# Fitting a nanobody to the helix and strand of an ACT domain

A surface that mixes hydrophobic and charged side chains poses a chemical problem: a binder must cover the former without stripping water from the latter and leaving them unpaired. The target here, an ACT domain-containing protein from Sphingomonadales, presents such a mixture along a helix and an adjacent strand.

Target sequence: MGRLASKGADRAEELTSFIVTVRDRDAIGSVALKLEALGIDVERVMKRTGVLGGRGPVRLLSKITALPGVKHAREERRYQLPPLHDSIPQ

Starting nanobody: EVQLVESGGGLVQPGGSLRLSCAASGFTFSRYDFAWYRQAPGKGRELVAGIDKDQDPVYADSVKGRFTISRDNAKNTLYLQMNSLRPEDTAVYYCAAIYISERVPIIDDHWGQGTLVTVSS

Modelled complex:
Amino acid sequence: MGRLASKGADRAEELTSFIVTVRDRDAIGSVALKLEALGIDVERVMKRTGVLGGRGPVRLLSKITALPGVKHAREERRYQLPPLHDSIPQ
Amino acid sequence: EVQLVESGGGLVQPGGSLRLSCAASGFTFSRYDFAWYRQAPGKGRELVAGIDKDQDPVYADSVKGRFTISRDNAKNTLYLQMNSLRPEDTAVYYCAAIYISERVPIIDDHWGQGTLVTVSS
Repeated sequence: MGRLASKGADRAEELTSFIVTVRDRDAIGSVALKLEALGIDVERVMKRTGVLGGRGPVRLLSKITALPGVKHAREERRYQLPPLHDSIPQ
Repeated sequence: EVQLVESGGGLVQPGGSLRLSCAASGFTFSRYDFAWYRQAPGKGRELVAGIDKDQDPVYADSVKGRFTISRDNAKNTLYLQMNSLRPEDTAVYYCAAIYISERVPIIDDHWGQGTLVTVSS
């Protein structure tokens, strides 16, 4: 028998995808390490544009925004109903 | 061709110290960021400390003030000085070399085999 609530793990995490813009793209590796130290799973590093993508608990957004070297951080709006055509790259 | 070899693990009492080393070969050491990760039995892998190619370190909150990461680019070696060890530091410790490409947004990690640290009274 599985758990009756079935999704205790998803409640505990409330995971989201973050988009993080760094102040200095030459320091993007340092920012990525700082994100990992907070428990964010960094999935993409786009050094040319100074943008990082990662996953972690939504409650960490304020800590991410406060990190040295972070210019801006927001949730990626990945959890929306996926539009059929917008999810297919041109 | 890429090799990372960890050493320095062992059995130590609480409050003790260990120094881990990671000898690297097969790539241009100075172009990489490095990190120590650890994995306790039955748990996920977590970052312990990282250091970028400009020598800027970061630490997980659980080890701040107790652990020091450093790199010696002339010797192609990464270090982790671990002081004031606690039983919860017991884990296999892995050295990781992290490559970040400007052309491809992929983090390419290379890992050693790990070195066991046991902190037990």

All structures and binding outcomes here are computational estimates, and none has been measured. Numbering runs sequentially along each chain, without an antibody scheme, and residues belong to the binder unless marked as the target's.

On the helix, V58 in CDR2 rests against target L33 and K34, framework L47 covers target E36 and A37, and framework Y37 hydrogen bonds to target E36. Along the strand, CDR3 places I100 against target V45, P105 against target M46, and I107 against target V42 and V45, while E102 forms a salt bridge with target K47. Each step makes one or more swaps in the reference, the best design so far.

## The CDR2 and CDR3 contacts

Step 1 makes V58S/I98Y, and predicted binding is greatly weakened relative to the reference. Serine removes hydrophobic surface from target L33 and K34, while tyrosine adds bulk in CDR3 where I98 only grazes target L33. The variant has no reliable modelled pose, and either swap could be responsible.

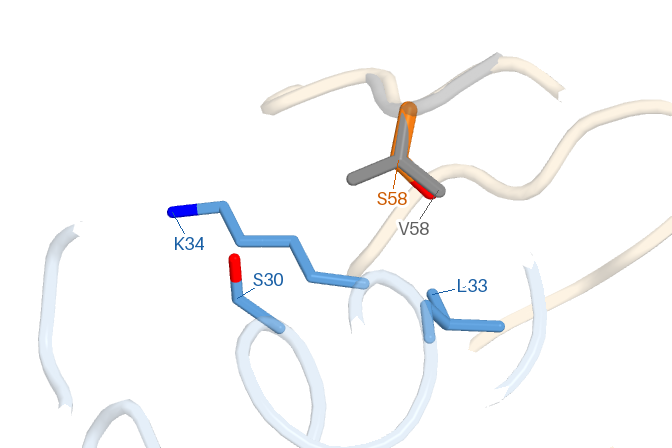
V58S laid onto the reference pose near target S30, L33 and K34, with the old side chain gray, the new one orange and target residues blue. These views use one predicted model apiece and draw its polar contacts as dashes; some don't hold up in repeat predictions, and the text doesn't count them.

For the binder carrying Y99I/E102M/I106R in step 2, modelled association is disfavored relative to the reference. Y99 and I106 have no steady target partners, but E102 pairs with target K47, a salt bridge that methionine cannot make. That loss is a plausible cause, although the new pose is uncertain.

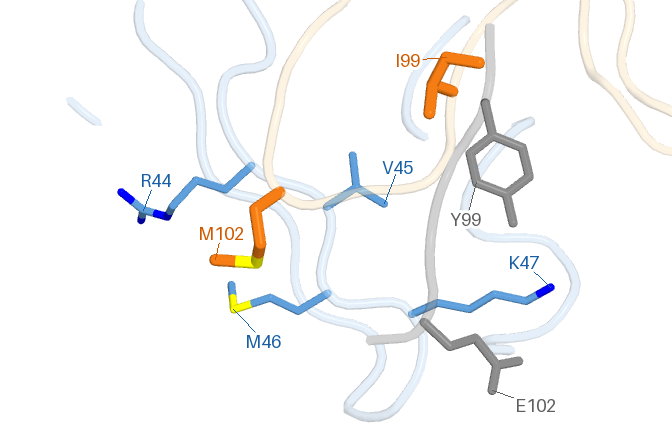
E102M and Y99I on the reference pose, with target R44, V45, M46 and K47.

If the binder takes on I51V/V58Y in step 3, its engagement is expected to be severely impaired. In CDR2, I51 only brushes target L33, whereas V58 sits against the helix. An aromatic ring may be too large there, but no dependable pose confirms this.

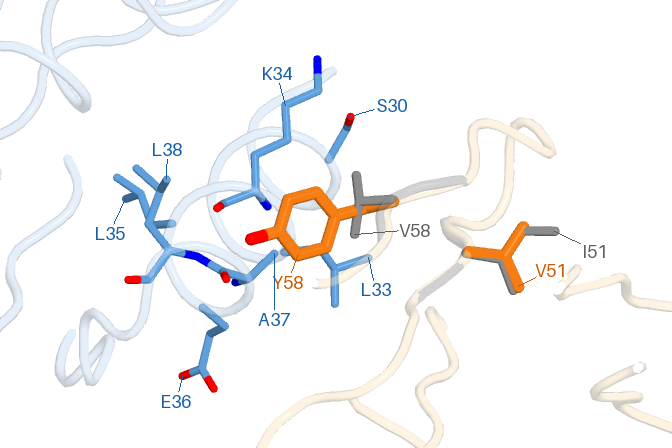
V58Y and I51V on the reference pose, beside target L33, K34 and A37.

The Y59M/P105W variant of step 4 is predicted to be a far worse binder than the reference. Y59 in CDR2 hardly reaches target A37, while P105 lies against target M46. Replacing compact, rigid proline with tryptophan could disturb CDR3, though the new contacts are unresolved.

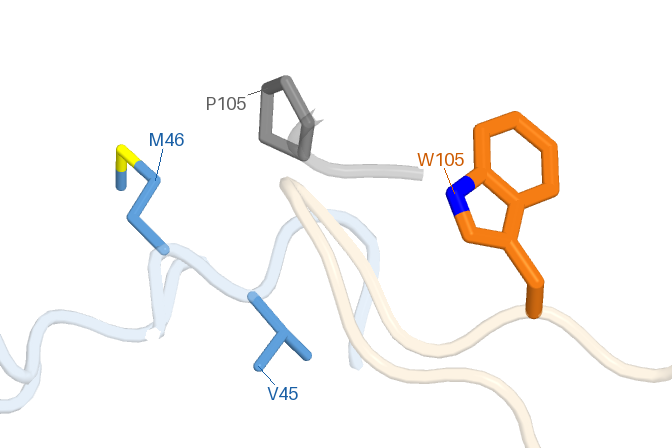
P105W on the reference pose, with target V45 and M46.

Scoring D56N/I107L in step 5 suggests much poorer binding, with no clear pose. Both swaps look conservative, yet one removes a CDR2 charge near target S30 and the other moves a side-chain branch that meets target V42 and V45. Their effects cannot be separated.

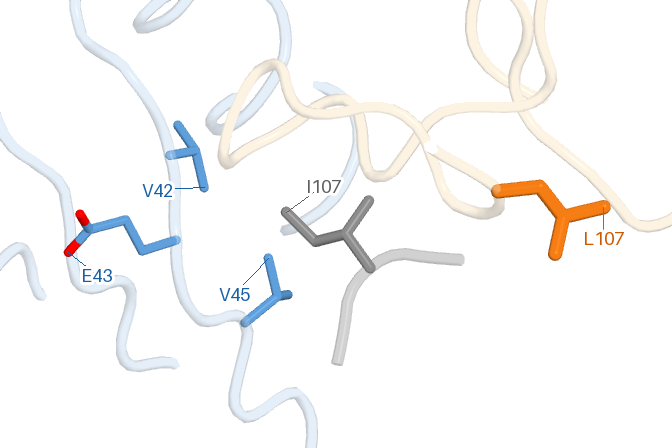
I107L on the reference pose, with target V42, E43 and V45.

After I51V/V58E/E102W in step 6, the binder is predicted to hold on far more loosely than the reference does. Besides trimming I51, this puts a carboxylate beside hydrophobic target L33 and removes the one paired with target K47. Both could be costly, although the variant cannot be placed reliably.

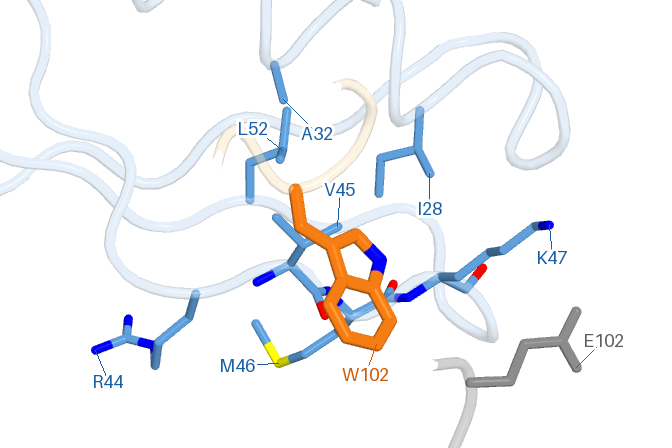
E102W on the reference pose, with target residues including I28, M46 and K47.

## The CDR2 rim and the target strand

Step 7 makes K53R alone, and computed binding is weakened. K53 in CDR2 has no steady target contact, and arginine keeps its charge, yet the pose becomes uncertain. The contacts do not explain this result.

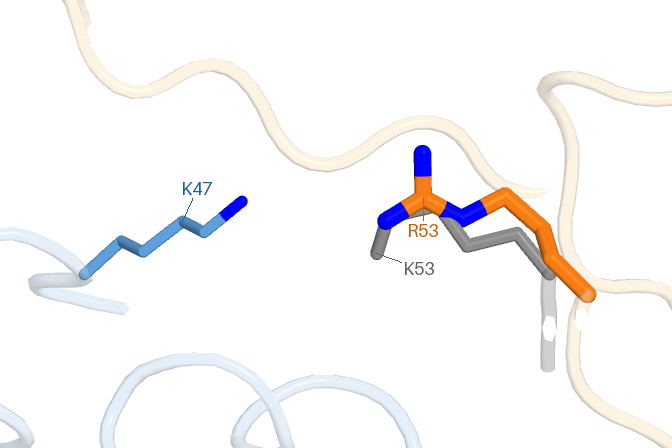
K53R, shown with target K47.

With D56H/P105L/I107N in step 8, predicted association is strongly disfavored. The swaps alter the rim near target S30, remove the proline at target M46 and offer a polar amide to target V42 and V45. No trustworthy pose emerges, but lost hydrophobic contact is a reasonable suspect.

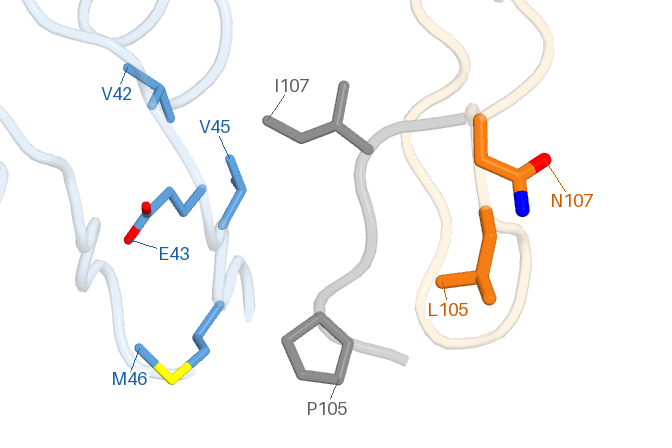
P105L and I107N on the reference pose, with target V42, E43, V45 and M46.

If the binder takes on S101D/V104I/P105N in step 9, engagement is expected to be greatly impaired. Of these CDR3 residues, S101 has no steady partner, V104 skims target V45, and only P105 makes substantial contact, with target M46. Without a settled pose, the cause remains open.

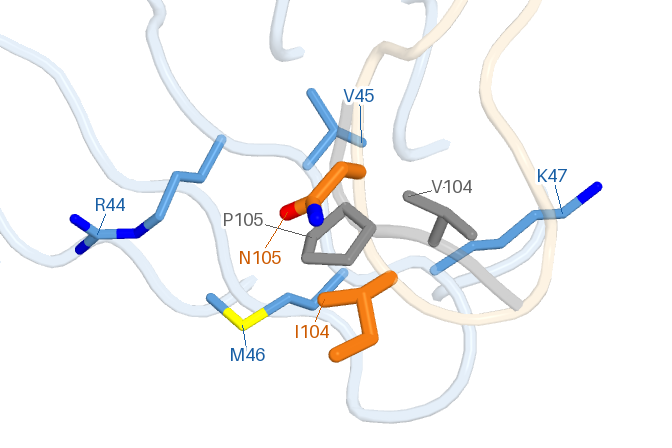
P105N and V104I on the reference pose, with target R44 through K47.

Step 10's K53W/V58Q/I107F variant is computed to be a far worse binder than the reference. Alongside a bulkier rim residue, it brings a polar group to target L33 and a large ring to target V42 and V45. Both hydrophobic contacts may suffer, though the new geometry is unknown.

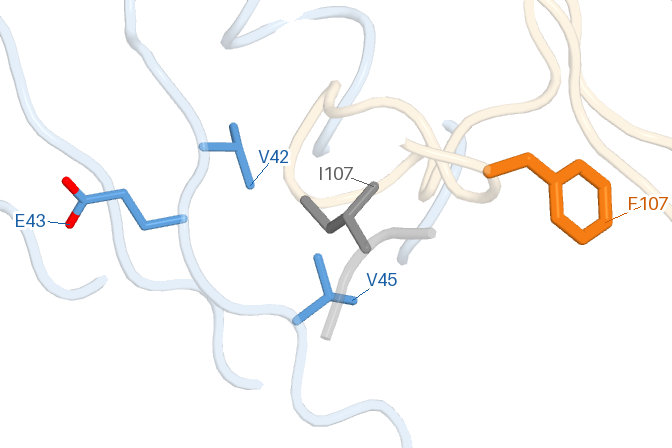
I107F on the reference pose, with target V42, E43 and V45.

Scoring P105D in step 11 suggests better binding. Aspartate lies against target M46 just as proline does, so no new partner accounts for the gain. Its charge may suit the neighborhood of target R44 and K47, and it also frees the backbone from proline's ring. P105D is carried forward into the reference.

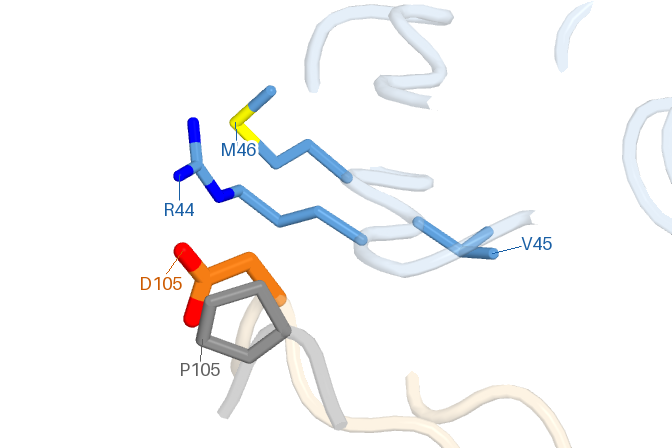
P105D beside target R44, V45 and M46.

## CDR1, the helix face and the flanks of CDR3

After D33N/F34M/V58T in step 12, the binder is predicted to hold on more loosely than the new reference does. In CDR1, N33 keeps the aspartate's glancing contacts with target G29 and L33 and adds one with target S30, while M34 loses phenylalanine's light touch on target L33. T58 still meets target L33 and K34. These small shifts single out no cause.

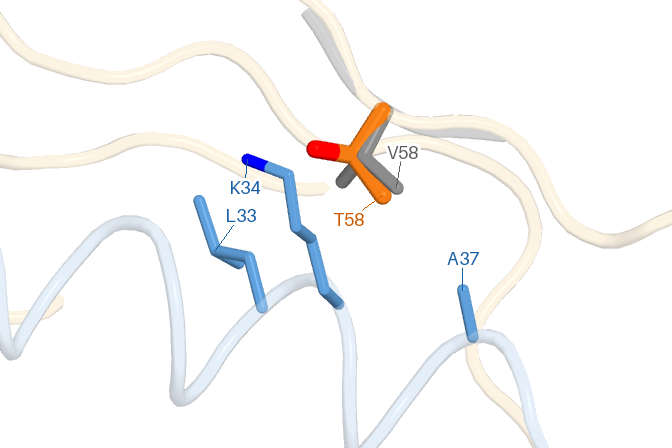
V58T beside target L33, K34 and A37.

Step 13 makes V58T/I107L, and modelled binding is greatly weakened. The swaps affect both the helix contact and the contact with target V45, and no reliable pose remains. Since T58 permits a pose in step 12 and L107 also accompanies the large loss in step 5, suspicion falls on leucine, though it is not tested alone.

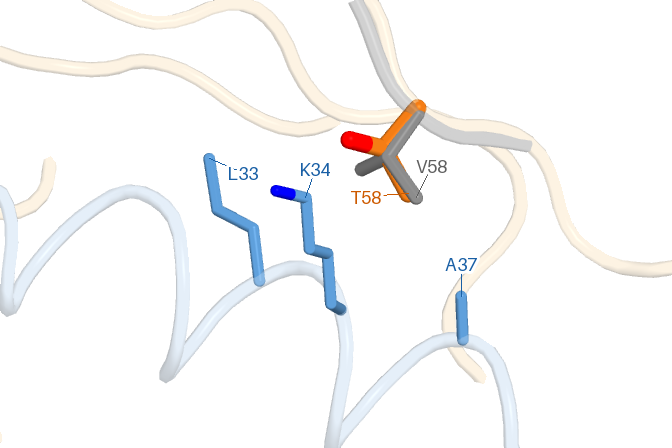
V58T on the reference pose, with target L33, K34 and A37.

For the binder carrying S101A in step 14, computed association is disfavored. Serine and alanine both just reach target K47, so the contacts offer no explanation. The hydroxyl might help shape CDR3.

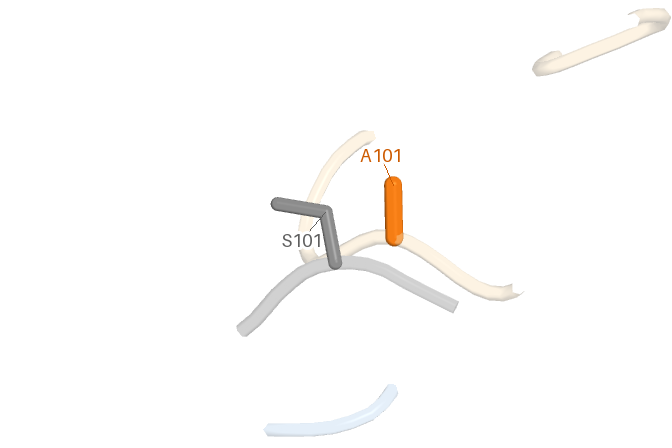
S101A, with no target residue close enough to draw.

If the binder takes on D33N/D109H in step 15, its engagement is expected to be greatly enhanced. N33 settles against target L33, which aspartate only grazes, while position 109 in CDR3 has no steady contact before or after. Elsewhere, D52 gains packing and a hydrogen bond with target S30, and V58 extends to target A37. I100 loses contact with target K47, and E102 no longer sits near the like charge of target D26.

Removing two negative charges may let the loops seat differently, but neither swap can take the credit alone. Both join the reference.

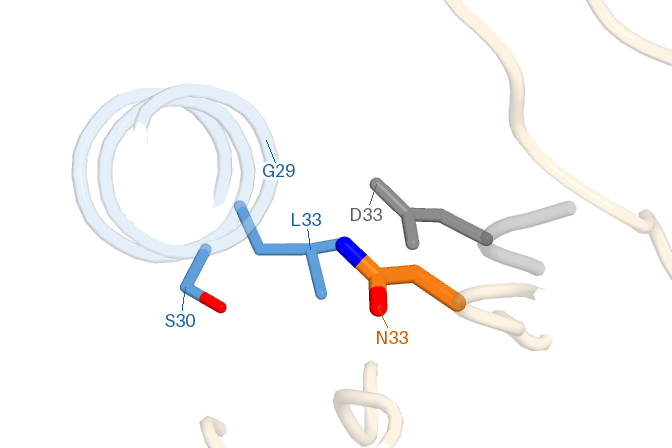
D33N beside target G29, S30 and L33.

## The strand edge and the adjoining helix

The N33S/I51V/D105W variant of step 16 is predicted to be a worse binder than this reference. S33 gives up target L33 and only brushes target G29, while V51 stays marginal. W105 still meets target M46 but lacks the backbone hydrogen bond that D105 now makes with target V45.

CDR2 also shifts: D52 meets target G29 and bonds to the backbone of target S30 instead, K53 bonds to the backbone of target D26, and V58 leaves target A37. The new contacts apparently do not repay the losses.

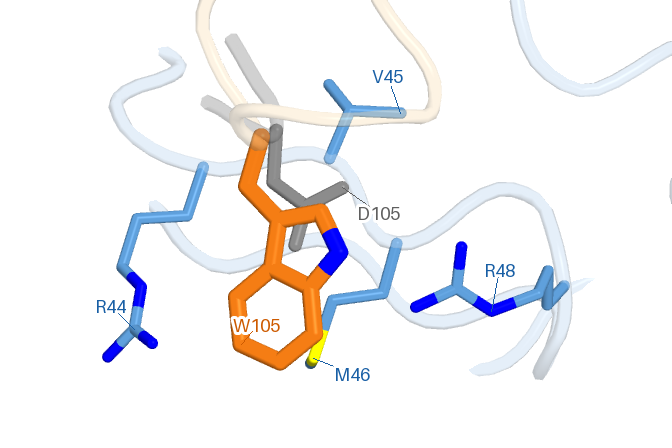
D105W beside target R44, V45, M46 and R48.

Scoring D105Y in step 17 suggests poorer binding. Tyrosine keeps both the backbone bond to target V45 and the contact with target M46, so these cannot explain the difference. By inference, aspartate's small size or negative charge matters in this basic neighborhood.

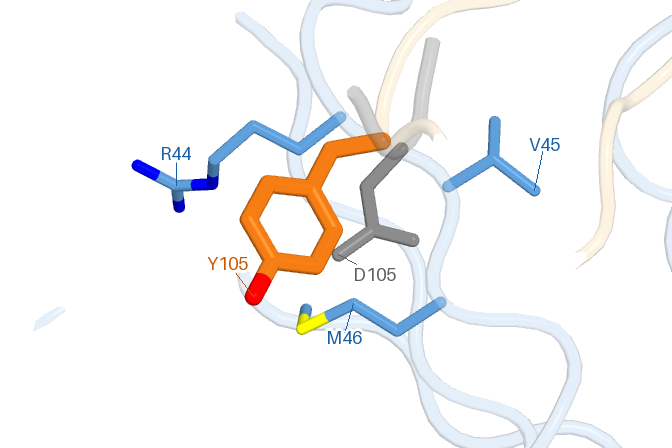
D105Y beside target R44, V45 and M46.

After F34M/V58T/I106R in step 18, the binder is predicted to hold on more tightly than the reference does. M34 loses a faint contact with target L33. T58 keeps target K34 but releases target L33 and A37, and framework L47 now reaches target L33. R106, like isoleucine, only skirts target E43 and V45, though its charge may complement that glutamate.

All three swaps are kept. Each also appears in an earlier losing combination, so a group's outcome is a poor verdict on any one member.

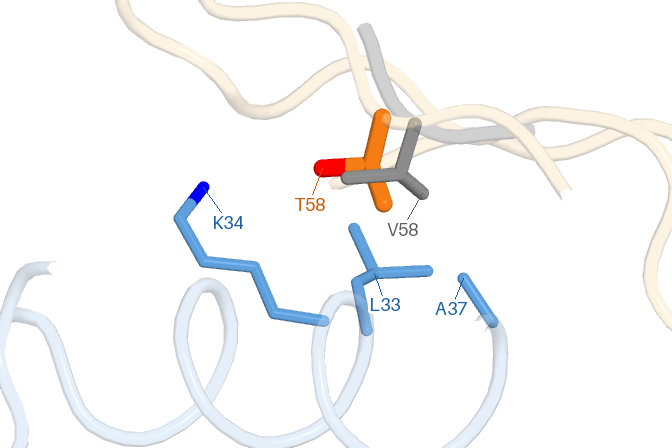
V58T, shown with target L33, K34 and A37.

## The interface as a whole

The best design overall is that of step 18, carrying D33N/F34M/V58T/P105D/I106R/D109H. Its interface is confidently modelled, and it is predicted to bind far better than the start.

Final sequence: EVQLVESGGGLVQPGGSLRLSCAASGFTFSRYNMAWYRQAPGKGRELVAGIDKDQDPTYADSVKGRFTISRDNAKNTLYLQMNSLRPEDTAVYYCAAIYISERVDRIDHHWGQGTLVTVSS

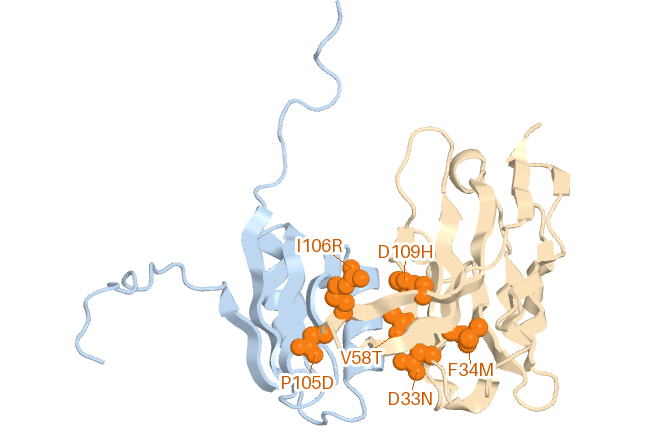
The final complex, with the target pale blue, the binder pale orange and side chains that differ from the start as orange spheres.

On the helix, the predictions favor a covered leucine ringed by polar partners. N33, L47 and I98 surround target L33, while Y37 hydrogen bonds to target E36 and D52 to target S30. D56 forms a salt bridge with target K34, against which position 58 appears to suit a small, branched valine or threonine. Neutral N33 is favored in company with H109.

Along the strand, the predictions favor keeping isoleucines at 100 and 107 against target V45, serine at 101, and glutamate at 102 beside target K47. The best isolated preference is for small, acidic D105 at target M46, over proline or tyrosine.

Single swaps argue against K53R, S101A and D105Y. With less certainty, because the evidence comes from combinations, the predictions also discourage replacing I107, removing the charge of E102, or putting serine, tyrosine, glutamate or glutamine at 58.